# Editing a minibinder against a Cellulomonas FeoA protein

The target was a FeoA family protein from Cellulomonas, a family associated with bacterial ferrous iron uptake. Its site comprised an exposed strand edge with neighbouring loops and helices.

Target sequence: MNLAQCPVDAHARVVALDAEQSMRLRMSELGLRVGAVVRVTQRAAFGGRVVAIGAQRFAVDGQTATRIAIEPVRGAHQSPRL

Starting binder, 78 residues: MSKRRRGFTATLPSPIPDDDGRPISWHILGPYDSDDDAAAAAARARARAFVADIVRYAEREARARGYTPTVDMTEDDQ

This is the structural model for those sequences.
């Protein structure tokens, strides 16, 4: 599935980035990379998504969101210890 | 001929610390230029509206947490 299909408040693991190499490198430098676990925090305009990774927030437009392959993650979303 | 695609990158610093005490940062990724003039114009219009929507959300979130928002937008290289 892709990020545009992920519901708000869901956690997901990034499994692929279908983007140009320079954009993939930029995303990776910011922490948005294959293997990252993201939390979808809100919908944005034009089918976009906002995701959180630690202190980083990533706002991706709808087209970019369809190019980010994800898989759902369970159990990671509720860490009462924090 | 095609040239390197450029996206809009904006960093919206927030004084709101996360669990590790680091300030929260917002990154806006995309949209890209297109070879098609009509598609490129539409993409730029959506990009401006998308950026504005995210800036408004980030400011609202910071204010709700008791912080004064500051927006510093940086465009990609030419």
């Amino acid at each position: 599935m892709n990020l545009a299909q992920c519901p708000v408040d869901a956690h997901a693991r990034v499994v692929a980035l279908d983007a140009e190499q320079s954009m993939r490198l930029r995303m990776s430098e910011l922490g948005l990379r294959v293997g990252a676990v993201v939390r979808v925090t809100q919908r944005a305009a034009f089918g976009g998504r906002v995701v959180a990774i630690g202190a980083q927030r990533f706002a991706v437009d709808g087209q970019t969101a369809t190019r980010i392959a994800i898989e759902p993650v369970r159990g990671a979303h509720q860490s009462p210890r924090l | 001929m095609s040239k390197r695609r450029r996206g809009f990158t904006a960093t919206l610093p927030s004084p709101i610390p996360d669990d590790d005490g680091r300030p929260i940062s917002w990154h806006i990724l995309g949209p890209y230029d297109s070879d098609d003039d009509a598609a490129a114009a539409a993409a730029r219009a959506r990009a401006r509206a998308f950026v504005a929507d995210i800036v408004r959300y980030a400011e609202r979130e910071a204010r709700a947490r008791g912080y004064t928002p500051t927006v510093d937008m940086t465009e990609d290289d030419q």

Initially, the binder's second strand paired with target A55, R57 and A59 through backbone hydrogen bonds, while its helix lay against target Q42, A44, A45 and F46. All structures and effects here came from comparing computed predictions, not from measurements. Each mutant was built on the best design so far, called the incumbent, and edits always refer to binder residues.

## 1. D19L + F50R

Loop residue D19 had no steady target contact, whereas F50, on the helix, rested against target A44, F46, A59, V60 and D61. Introduced into the binder, the pair compromised predicted affinity and was dropped. No reliable pose emerged. Arginine plausibly suited this largely nonpolar patch poorly, although D19L could have contributed.

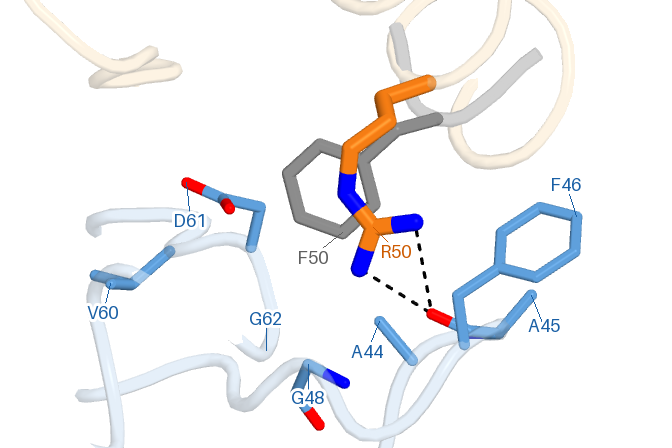
F50R, with the old side chain gray and the new one orange, beside target A44, F46, V60 and D61 in blue. Here and below, any dashes link polar atoms that lie close in one sampled model; the text follows the consensus of the predictions, so the two can differ.

## 2. D53R + I54L

On the helix, D53 hydrogen-bonded to the backbone of target A45, and I54 touched target A59. Were the binder to take on both edits, the expected result would be weaker binding, so the incumbent stayed. The mutant could not be placed confidently; losing the aspartate's hydrogen bond was one possible cause.

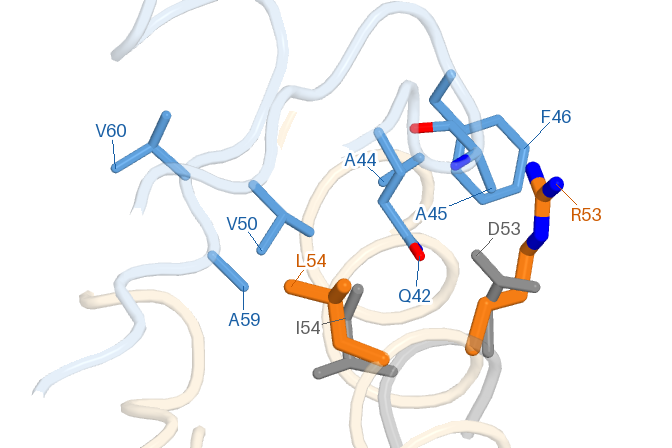
D53R + I54L laid onto the earlier design's pose, near target A44, A45 and A59.

## 3. I28E + F50M

I28, on the second strand, grazed target A59, while F50 covered the patch around target V60. Compared with the incumbent, this mutant was predicted to reduce affinity and was discarded. Its pose was uncertain. Either a charge beside target A59 or the loss of a flat aromatic ring might have hurt.

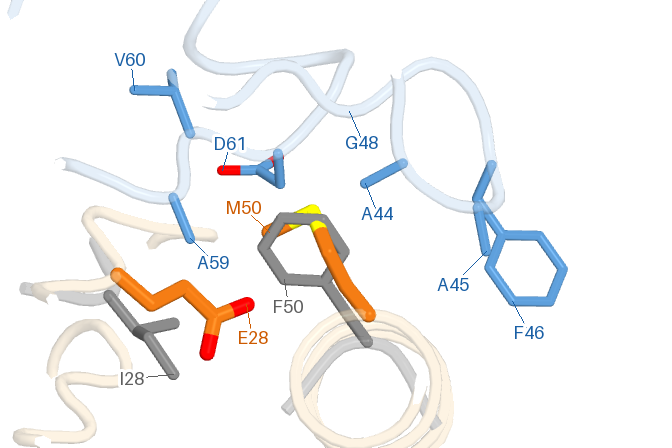
I28E + F50M beside target F46, A59, V60 and D61.

## 4. P23F + D53Y

Loop residue P23 brushed target A55, and D53 bonded to target A45. Following these edits, the modelled complex was less stable, and the starting design remained. No dependable pose was obtained. Both replacements of D53 had brought in bulk, hinting at a preference for the short aspartate, but neither was tested alone.

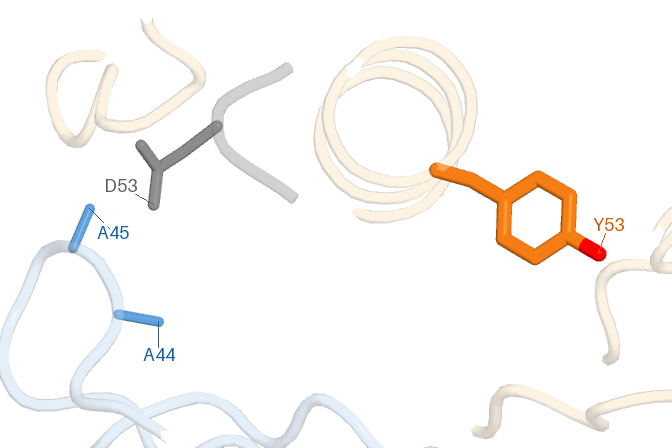
D53Y laid onto the earlier design's pose, beside target A44 and A45.

## 5. L29I + P31T

On the second strand, L29 touched target M27 and V60 and paired with the backbone of A59; P31 only skimmed target D61. Within the binder, these changes increased predicted affinity, giving a new incumbent. I29 added a backbone bond to target D61, while T31 made backbone hydrogen bonds with target D61 and T64. Proline lacks an amide hydrogen, so replacing it may have extended the pairing, helped by two strand-favoring, β-branched residues.

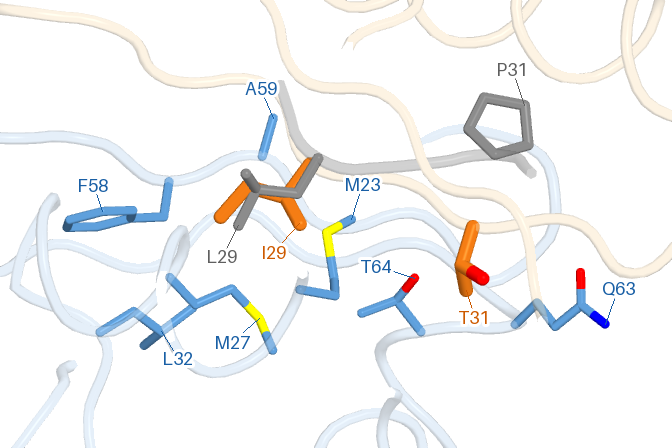
L29I + P31T near target M27, A59 and T64.

## 6. W26F + E61D

Strand residue W26 lay against target V50 and R57; the binder's helical E61 had no lasting contact. Introducing the pair lowered computed affinity, and it was rejected. The pose was unresolved, but the smaller ring may have covered the target's valine and long arginine side chain less fully.

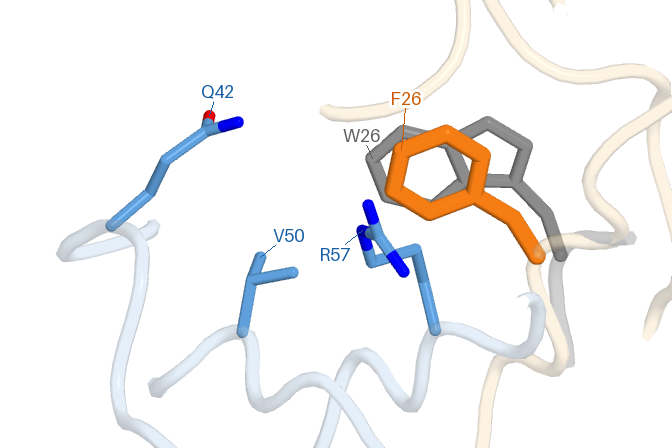
W26F beside target Q42, V50 and R57.

## 7. G7L + F8I

On the first strand, G7 lightly touched target M23, and F8 grazed target M23 and D61. With both edits, binding was expected to improve, and the mutant became the incumbent. L7 packed against target M23, while I8 made no steady contact. Elsewhere, T31 gained a hydrogen bond to target D61 and lost one to T64. Leucine against methionine offered a plausible hydrophobic gain, though the edits were not separated.

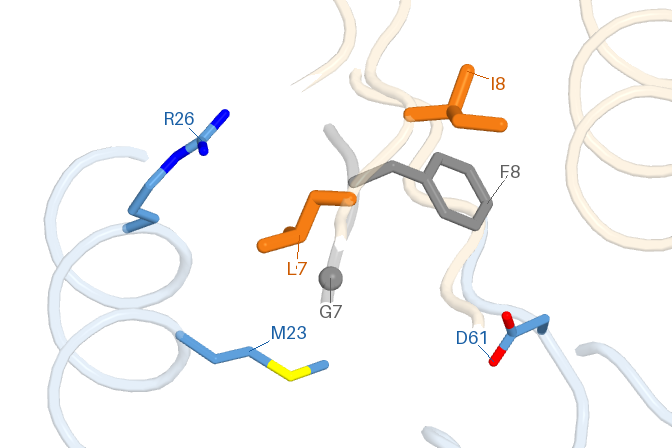
G7L + F8I near target M23, R26 and D61.

## 8. R46H + F50W

Helix residue R46 had no steady partner, and F50 now touched target A44, A59, V60 and D61. Relative to the incumbent, the pair was predicted to enhance affinity and was carried forward. Binder H46 settled against target F46. W50 contacted target A45, A59, V60 and D61 and hydrogen-bonded to the A45 backbone. Tryptophan's combination of aromatic surface and an NH donor probably helped, as might the histidine's packing.

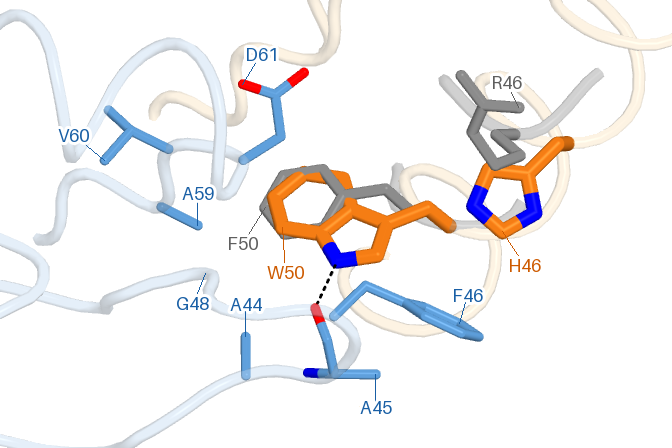
R46H + F50W beside target A45, F46, A59 and V60.

## 9. T9R + W50F

T9, on the first strand, skimmed target R26, and W50 held its bond to target A45. Following the edits, the computed complex was far less stable, so neither was kept. F50 packed in the same patch without that bond, and R9 sat near the similarly positive target R26. Both the missing bond and repulsion could have mattered.

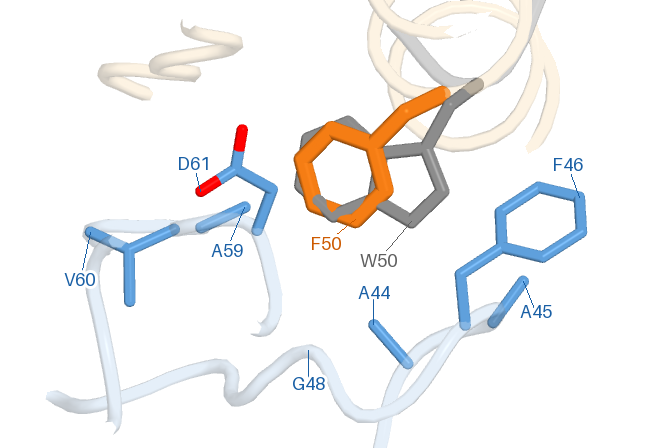
W50F among target A44, A45, F46 and A59.

## 10. S25T + W50F

S25, on the second strand, paired with the backbone of target A55 and R57, while W50 bonded to target A45. These changes greatly decreased the binder's predicted affinity and were dropped. T25 preserved the pairing, but F50 lacked the A45 bond and binder Y57 lost target Q42. The recurring loss of tryptophan was the likelier cause.

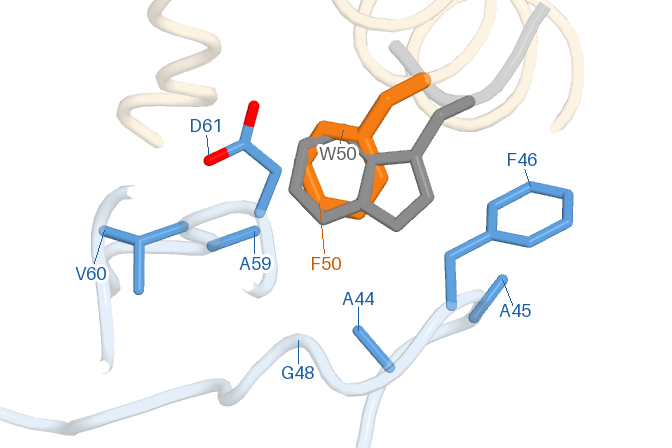
W50F beside target A45, V60 and D61.

## 11. W50L + I54Y

W50 spanned the patch between target A45 and D61, and I54, one helical turn away, brushed target A44 and A59. Introduced together, the edits severely compromised modelled affinity, leaving the incumbent in place. No trustworthy pose resulted. Leucine offered neither ring nor donor, and tyrosine might have crowded the nearby alanines.

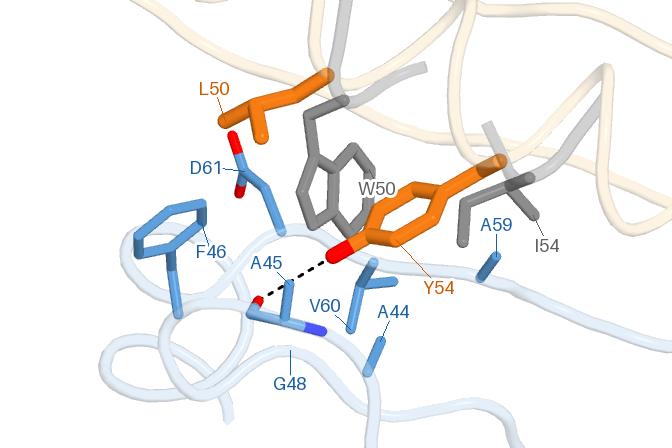
W50L + I54Y near target A44, A45, A59 and V60.

## 12. G30F + I54V

Strand residue G30 grazed target D61, and I54 lightly met target A44 and A59. Were the binder to adopt these edits, the predicted result would be a large loss of binding; they were rejected. F30 packed against target D61, but binder T31 lost a hydrogen bond there, and H27 and I28 lost packing with target L30 and A59, respectively. The added bulk may have disturbed the strand's fit.

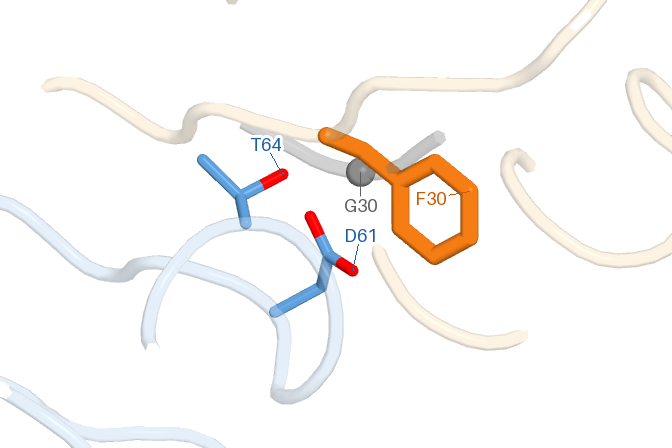
G30F beside target D61 and T64.

## 13. I24S + T31L

Loop residue I24 leaned on target R57, and T31 bonded to target D61 through backbone and side chain. Against the incumbent, this mutant was predicted to reduce affinity sharply and was discarded. S24 bonded to the backbone of target A55, while binder S25 lost its bond there. L31 touched target M23 and T64 but kept only the backbone bond to D61. The new contacts apparently did not repay the lost ones.

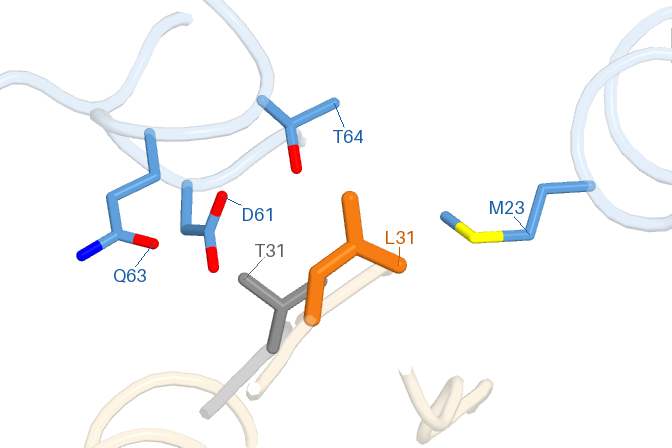
T31L near target M23, D61 and T64.

## 14. S25T + S34A

S25 paired with target A55 and R57, whereas loop residue S34 had no steady contact. Following the edits, the modelled complex was more stable, and this mutant became the incumbent. The contacts were unchanged and did not explain the gain, though threonine may have steadied the strand. The result further implicated W50F in mutant 10.

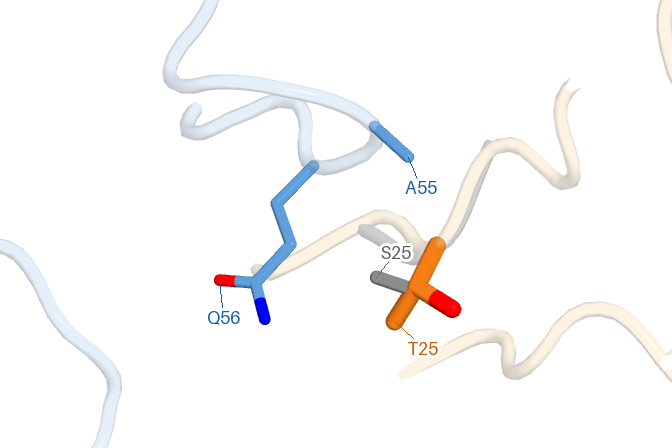
S25T beside target A55 and Q56.

## 15. A41R + W50F

Helix residue A41 had no regular target partner, and W50 still bonded to target A45. Within the binder, the pair decreased computed affinity and was not retained. R41 found no steady partner either, while F50 again packed without the hydrogen bond, consistent with a preference for tryptophan.

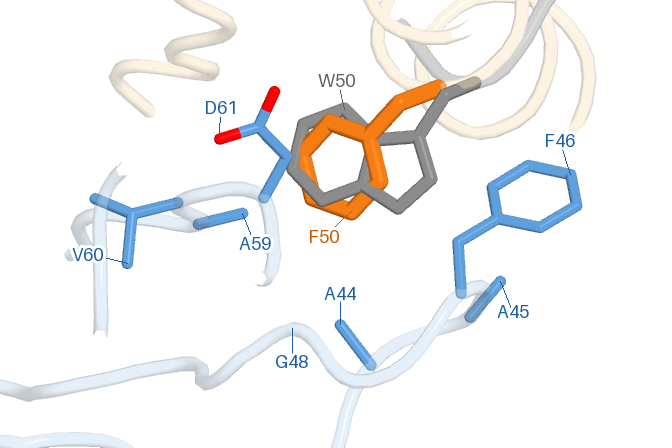
W50F near target A44, A45, A59 and D61.

## 16. L7P + T9R

On the first strand, L7 rested on target M23, while T9 now lacked steady contact. Introducing both edits gave a much lower predicted affinity, so the incumbent stood. Neither P7 nor R9 engaged the target consistently. Proline removed the leucine's packing and may have distorted the strand, but T9R, also present in mutant 9, could have shared responsibility.

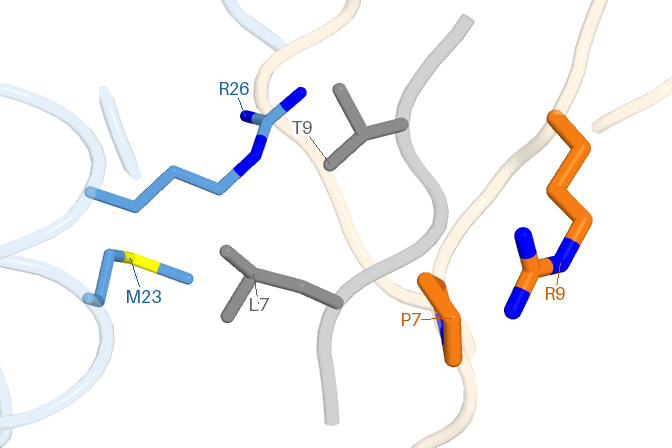
L7P + T9R beside target M23 and R26.

## The resulting design

Mutant 14 was the overall best, with far better predicted binding than the start. It carried G7L + F8I + S25T + L29I + P31T + S34A + R46H + F50W.

Final sequence: MSKRRRLITATLPSPIPDDDGRPITWHIIGTYDADDDAAAAAARAHARAWVADIVRYAEREARARGYTPTVDMTEDDQ

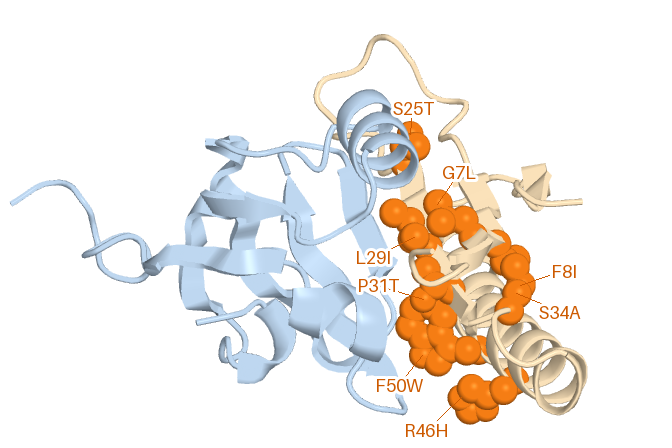
The final complex, with the target pale blue, the binder pale orange and side chains differing from the start as orange spheres.

## What this target wants from a binder

The predictions favored a strand, binder positions 25 to 31, hydrogen-bonded along target A55, R57, A59 and D61. The best version had β-branched residues at 25 and 29, and a threonine hydroxyl at 31 for target D61. Along it, a large aromatic at 26 covered target V50 and R57, and H27 met target L30 and F58.

On the helix, the clearest preference was tryptophan at 50, covering target A59 and V60 while bonding to the A45 backbone. Binder H46 and Y57 supplied rings against target F46 and Q42, and the aliphatic L7 and I24 contacted target M23 and R57.

The predictions disfavored mutants with smaller or charged residues at binder position 50, a smaller ring at 26, bulk at 30 or 53, serine at 24 with leucine at 31, proline at 7, or arginine at 9 near target R26. Because edits always came in pairs, these single-position preferences remained inferences.